# Minibinder mutations against a prepilin-type H-X9-DG protein

The target was the prepilin-type processing-associated H-X9-DG protein from Nitrobacteraceae.

Target sequence: MSALMTKPVAAPTAIAVSEHLDRLELTMEGQRLELSAGRLRAACKCAHCLRARIDGVFPAQFDGIAITTVAPIGGYAVNIGFSDGHVRGIYPWAYLLQLSAA

Starting binder sequence: SIEEMYKEMMEKLEGLSKKDKKIVLEKYFEKFKELVGISEDMKKYILELAKSDDDEAIDKFEDILFLIMDMNR

Predicted complex (target, then binder):
């Protein structure tokens, strides 16, 4: 069940990009979490990434990816841009928690 | 079903201009918000995107609708 649709997840109390730009660092629900840029890029669910998955051309992994931008969206999500030029990634807080637990 | 809406929206949006995408996205948002419980703050954010004709706002509108549907299917 999607936590986004029934229960809002509180925004992180801290969010930062690591020194080498290769990880997103968060404090969420009292927990320190890290997600690699490559994992975040591979987990993107924007319309372009969705189409690429359907067409069978979505890469299995993203090597050497850096996080270039992080912009909060209305207390619910963050828009993350990457060094490959991909800037459409939107990650609700619930999705970030889901990714960290896997 | 949400799965059917997801696939239908994907097909209808293919090849459309940003202006035409916005019209389709607004139609699907109205249908979708009645099928699932979206938080009031997320609805407010999406409604603010829908007010803008900026290409970036339309892209964000498209992406967040697909994201919400994907997470609920």
């Amino acid at each position: 069940m999607s936590a986004l649709m029934t229960k809002p997840v509180a925004a992180p109390t801290a969010i930062a990009v690591s020194e080498h730009l290769d990880r997103l660092e968060l404090t969420m629900e009292g927990q320190r979490l890290e997600l690699s840029a490559g994992r975040l890029r591979a987990a993107c669910k924007c319309a372009h990434c969705l189409r690429a998955r359907i067409d069978g051309v979505f890469p299995a992994q993203f090597d050497g990816i850096a996080i270039t931008t992080v912009a909060p969206i209305g207390g619910y999500a963050v828009n993350i841009g990457f060094s490959d030029g991909h800037v459409r990634g939107i990650y609700p807080w619930a999705y970030l928690l889901q990714l960290s637990a896997a | 079903s949400i799965e059917e809406m997801y696939k239908e929206m994907m097909e209808k949006l293919e090849g459309l201009s940003k202006k035409d995408k916005k019209i389709v996205l607004e139609k699907y948002f109205e249908k979708f918000k009645e099928l699932v419980g979206i938080s009031e703050d997320m609805k407010k954010y999406i409604l603010e995107l829908a007010k803008s004709d900026d290409d970036e706002a339309i892209d964000k509108f498209e992406d967040i609708l697909f994201l919400i549907m994907d997470m609920n299917r």

All structures and outcomes were computed predictions, with nothing measured in a lab.

## M to E at position 10 and D to N at position 59

In the starting binder, the first incumbent, M10 in helix 1 lay against the target's L50, R51 and I54, while D59 in helix 4 touched target R88. Predicted affinity was lower, and both mutations were dropped. The variant could not be placed reliably. A charge beside two hydrophobic side chains may have been costly, but neither mutation was tested alone.

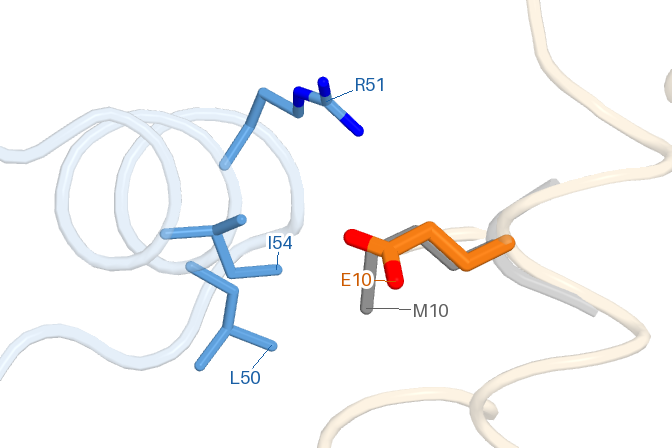
M to E at position 10, with the old side chain in gray, the new one in orange, and target L50, R51 and I54 in blue. Each close-up shows one of several predicted models, with close polar atoms joined by dashes; only those that persist from model to model count as bonds in the text.

## D to S at position 41 and E to D at position 62

D41 in helix 3 touched target Y76 and hydrogen-bonded to it through the backbone; E62 in helix 4 met target A47 and formed a salt bridge with R88. The pair underperformed in silico and was discarded. No dependable binding geometry emerged, though the shorter aspartate might have reached R88 less easily.

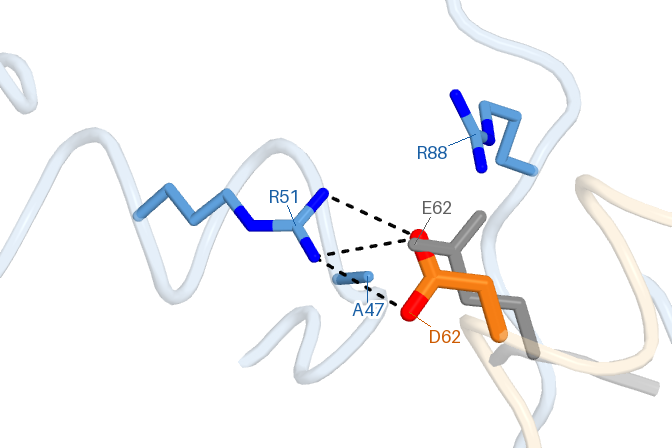
E to D at position 62, beside target A47, R51 and R88.

## G to P at position 37 and L to F at position 67

The binder's loop residue G37 only grazed target T6, and L67 in helix 4 rested on target K45, I90 and P92. This variant was predicted to strengthen binding and became the incumbent. P37 settled against T6, while F67 kept K45 and P92 and exchanged I90 for target Y95. Elsewhere, binder D59 gained a backbone hydrogen bond to target R88, and binder D41 lost its bond to target Y76. A stiffer loop, aromatic packing or both could explain the gain.

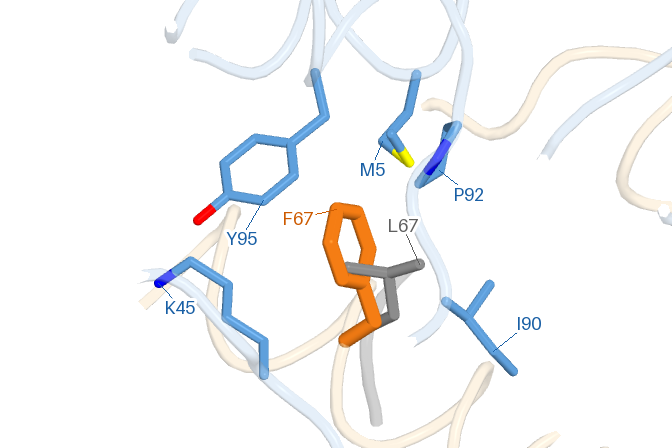
L to F at position 67, among target M5, K45, I90, P92 and Y95.

## D to G at position 70

D70, late in helix 4, formed a salt bridge with target K45 and touched L50. Predicted affinity was far lower, so aspartate stayed. The modelled complex was too uncertain to read, but glycine lacks the charge and tends to destabilize helices, and either could have mattered.

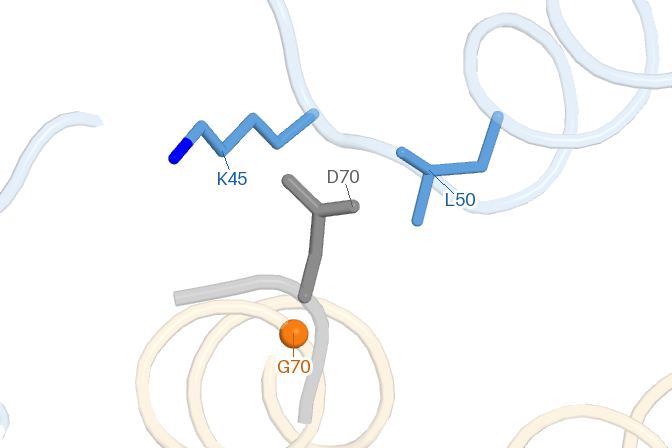
D to G at position 70, with target K45 and L50.

## Y to S at position 45

Y45 in helix 3 leaned on the target's I73 and Y76. Serine outperformed it in silico and was carried forward. S45 gave up I73 but stayed against Y76 and hydrogen-bonded to it, suggesting that a short polar partner suited this tyrosine better than a second bulky ring.

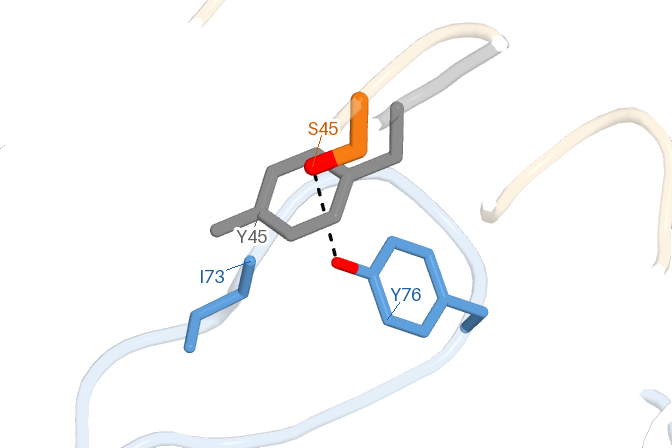
Y to S at position 45, next to target I73 and Y76.

## E to G at position 62

The binder's E62 still touched target A47 and paired with R88. The mutation was predicted to be very harmful and was rejected. Although no trustworthy structure resulted, this and the earlier aspartate variant were both consistent with a need for an acid long enough to reach R88.

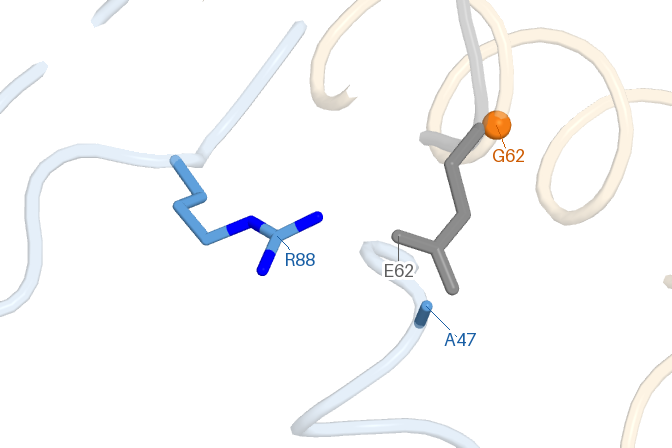
E to G at position 62, near target A47 and R88.

## M to F at position 42

M42 in helix 3 contacted the target's M5 and Y76. Phenylalanine was predicted to weaken binding, and methionine remained. F42 kept both partners and new packing appeared elsewhere, but binder S45 lost its hydrogen bond to Y76. The rigid ring may have shifted the fit enough to break that bond.

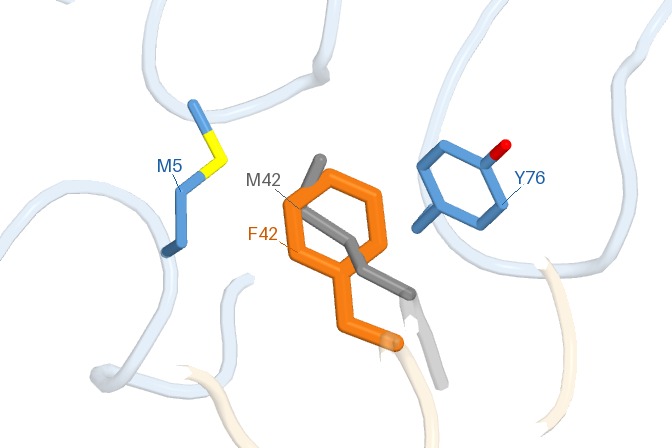
M to F at position 42, with target M5 and Y76.

## P to F at position 37

The binder's loop residue P37 sat against target T6. Predicted affinity was essentially unchanged, and the incumbent kept proline. F37 also lay on T6, which suggested that proline's rigidity was not essential here.

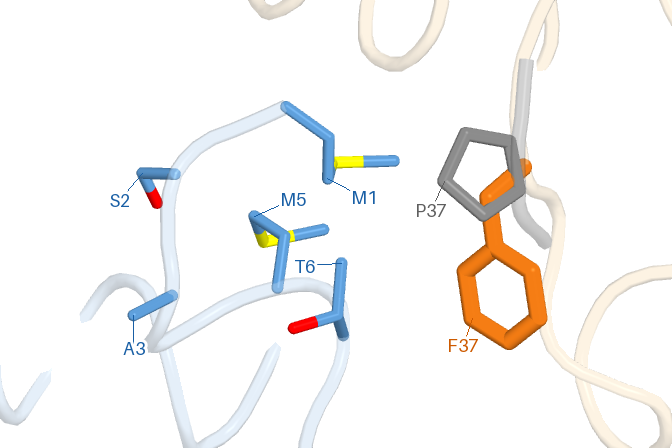
P to F at position 37, alongside target M1, S2, A3, M5 and T6.

## F to N at position 66 and D to A at position 70

In helix 4, F66 covered target A47 and L50, while D70 paired with target K45 and also met L50. The variant badly underperformed in silico and was set aside. Its placement was uncertain. Losing both hydrophobic cover and a salt bridge was a plausible cause, although the share due to F66 remained unknown.

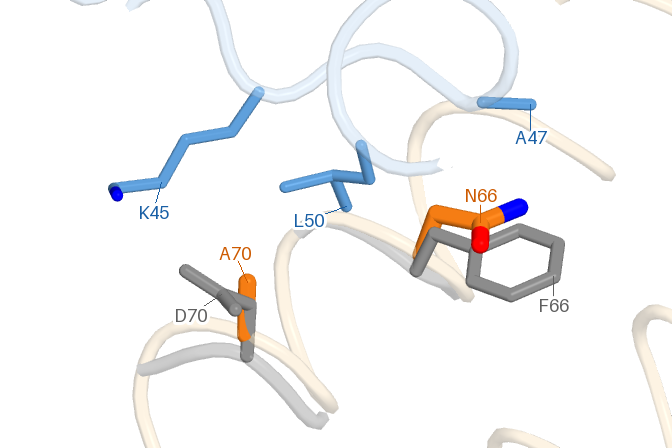
F to N at position 66 and D to A at position 70, with target K45, A47 and L50.

## I to L at position 64

I64 in helix 4 touched target I90. Predicted affinity was higher with leucine, which joined the incumbent. L64 reached target Y76 as well as I90. Moving the branch away from the backbone may have improved the fit, and leucine also generally suits helices better.

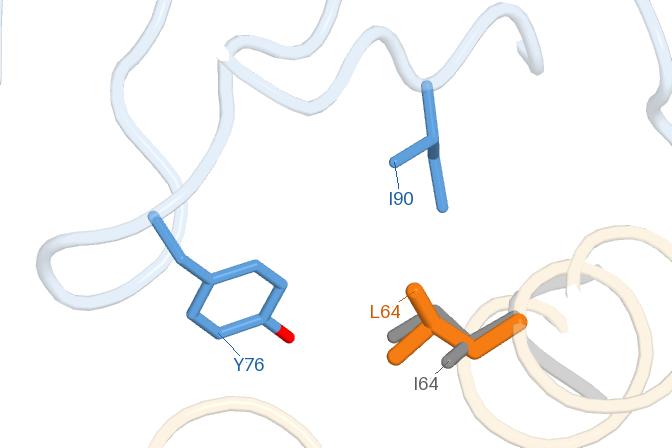
I to L at position 64, beside target Y76 and I90.

## Y to L at position 6 and L to F at position 64

Y6 in helix 1 rested on target L50 and I54, and binder L64 on target Y76 and I90. Together the mutations were predicted to weaken binding greatly, and neither was kept. L6 lost I54, while F64 added target I73. Binder D41 and M42 both came away from Y76, despite some gains elsewhere. Thinner packing at position 6 or crowding at 64 could have been responsible.

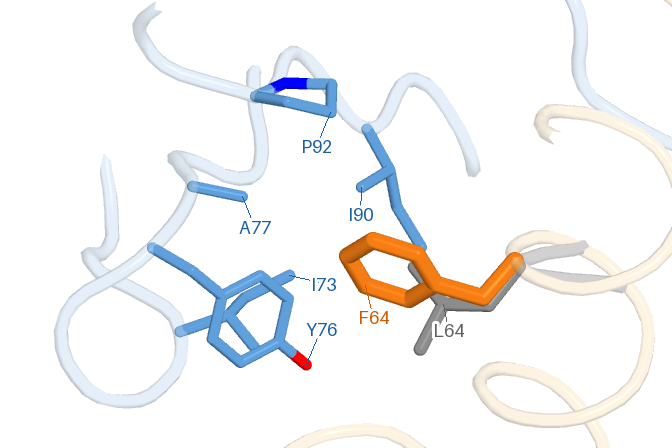
L to F at position 64, among target I73, Y76, A77, I90 and P92.

## I to T at position 38

I38, in a binder loop, only brushed target M5. Threonine underperformed in silico and was not adopted. T38 was just as marginal a contact, and binder D59 gained a backbone hydrogen bond to target R88, so the contacts did not explain the decline.

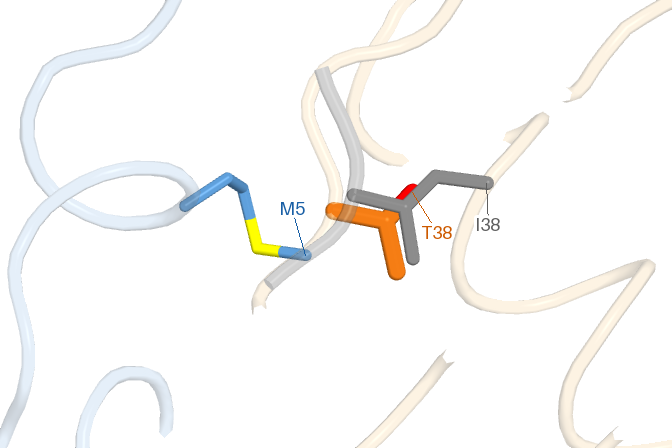
I to T at position 38, near target M5.

## M to W at position 10 and D to H at position 63

Binder M10 lay on target L50, R51 and I54, with a backbone hydrogen bond to R51. D63 in helix 4 touched target C46, hydrogen-bonded to the backbone of A47 and formed a salt bridge with R88. Predicted affinity fell sharply, and the incumbent stood. No reliable complex was obtained. Histidine probably could not replace the acid's interactions, though tryptophan's bulk may also have interfered.

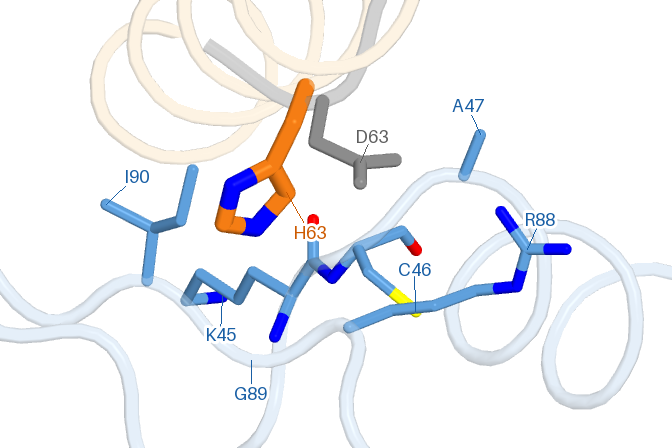
D to H at position 63, with target K45, C46, A47, R88, G89 and I90.

## E to D at position 14

E14, in a binder loop, formed a salt bridge with target R51. Shortening it was predicted to be harmless but offered no advantage, so glutamate stayed. D14 had no consistent partner on the target, implying that this bridge contributed little.

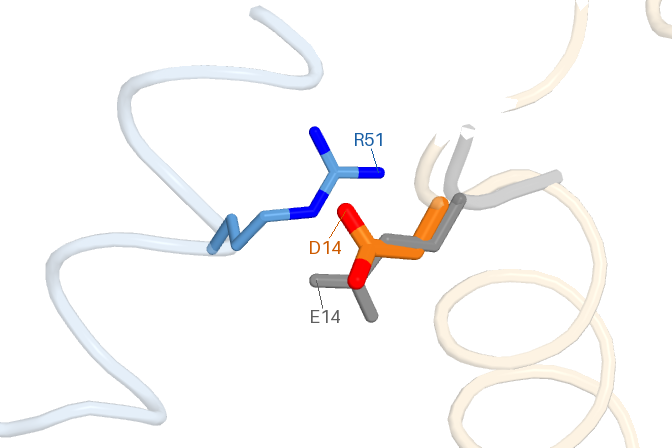
E to D at position 14, with target R51.

## K to R at position 60

K60 in helix 4 lay against target I73. Arginine was predicted to be helpful and was retained. R60 had the same partner and the same charge, leaving the gain without a clear explanation in the contacts.

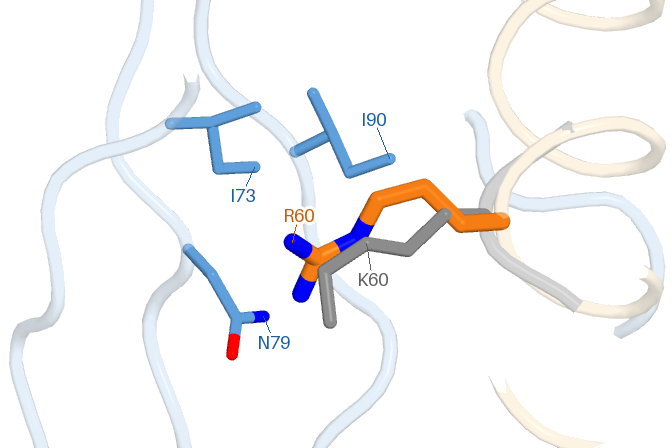
K to R at position 60, near target I73, N79 and I90.

## R to Y at position 60

The binder's new R60 touched target I73. With tyrosine, predicted affinity was much lower, and arginine kept its place. Y60 contacted target I90 in addition to I73, so the position may have depended more on positive charge or flexibility than on extra packing.

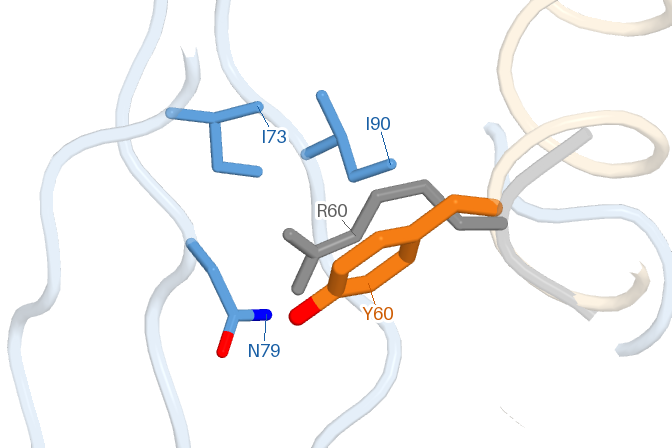
R to Y at position 60, beside target I73, N79 and I90.

## K to Y at position 7 and S to D at position 45

K7 in helix 1 had no lasting contact with the target, while binder S45 touched and hydrogen-bonded to target Y76. The pair outperformed the incumbent in silico and replaced it. Y7 reached target I54, and D45 preserved both interactions with Y76, although binder M71 left target L4. Added cover on I54 or a charged hydrogen-bond acceptor for Y76 may have helped; the two were not separated.

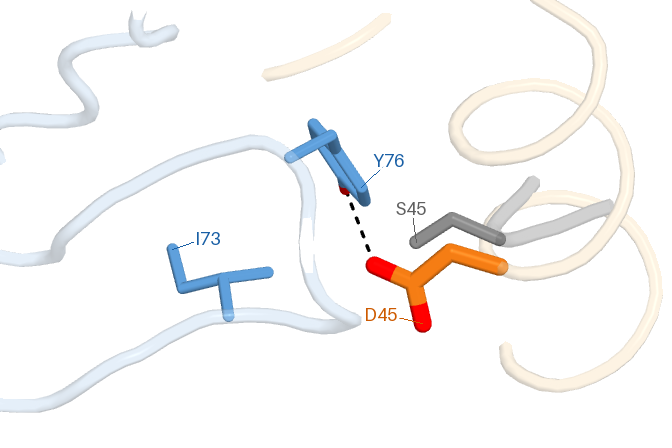
S to D at position 45, with target I73 and Y76.

## D to L at position 41

The binder's D41 rested against target Y76. Leucine performed about equally in silico and was not carried forward. L41 also touched Y76, suggesting that this contact needed no charge. A new hydrogen bond between the backbones of binder S39 and target M5 brought no evident net benefit.

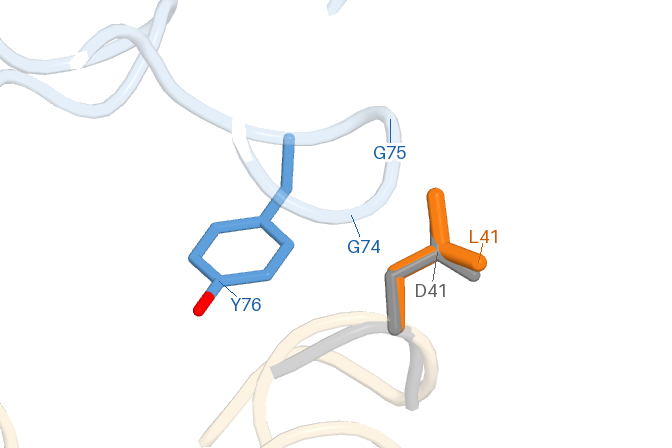
D to L at position 41, alongside target G74, G75 and Y76.

## D to L at position 45 and F to V at position 67

Binder D45 hydrogen-bonded to target Y76, and binder F67 nestled among target M5, K45, P92 and Y95. The combination was predicted to be severely harmful and was discarded. L45 touched target I73 and Y76 without the hydrogen bond, and V67 no longer reached M5. Binder Y6 and M42 also lost target I54 and Y76, respectively. The missing bond, the smaller side chain at 67 or both may have loosened the interface.

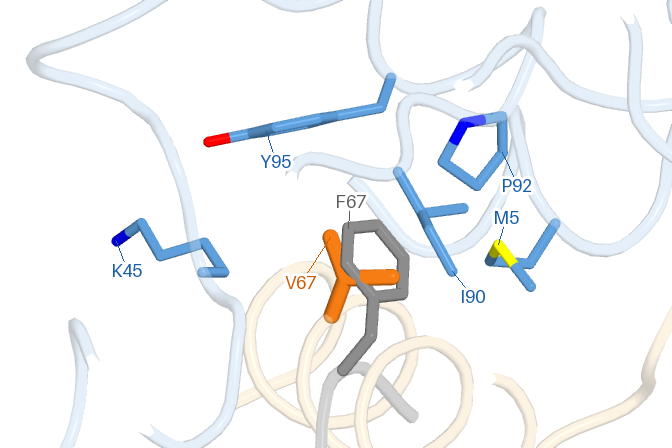
F to V at position 67, among target M5, K45, I90, P92 and Y95.

## The final design and what the predictions favored

The best design was the last incumbent, with a confidently modelled interface and far higher predicted affinity than the start. It carried K to Y at position 7, G to P at 37, Y to D at 45, K to R at 60, I to L at 64 and L to F at 67.

Final binder sequence: SIEEMYYEMMEKLEGLSKKDKKIVLEKYFEKFKELVPISEDMKKDILELAKSDDDEAIDRFEDLLFFIMDMNR

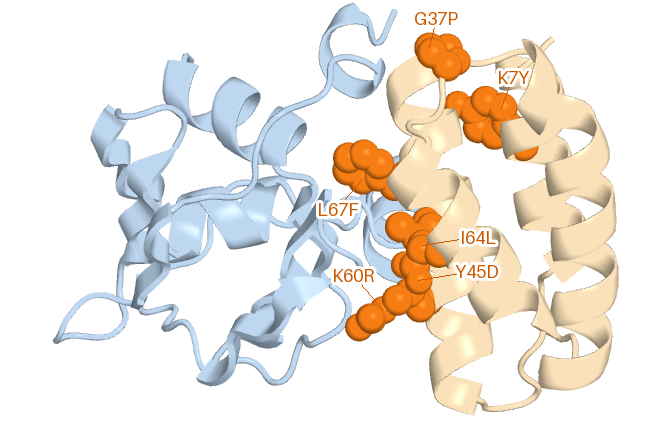
The whole final complex, with the target in pale blue, the binder in pale orange and side chains that differ from the start as orange spheres.

The predictions favored acids on binder helix 4 facing the target's basic residues: D59, E62 and D63 around R88, and D70 at K45. Single mutations supported this at positions 62 and 70, albeit only with glycine. Among the acids, the favored design placed leucine at 64 on target I90, arginine at 60 on I73, and phenylalanines at 66 on A47 and L50 and at 67 by P92 and Y95.

Beyond that helix, it covered target L50 and I54 with binder Y6, Y7 and M10, and met target Y76 with a flexible methionine at 42 and a short hydrogen-bonding residue at 45. Evidence for positions 6, 7, 10, 59, 63, 66 and 67 came only from paired mutations.

Binder positions 14, 37 and 41 each tolerated a single substitution. The predictions went against removing the interface acids of helix 4, putting threonine at 38, or placing aromatic rings at 42, 45, 60 and possibly 64, even where a ring added contacts.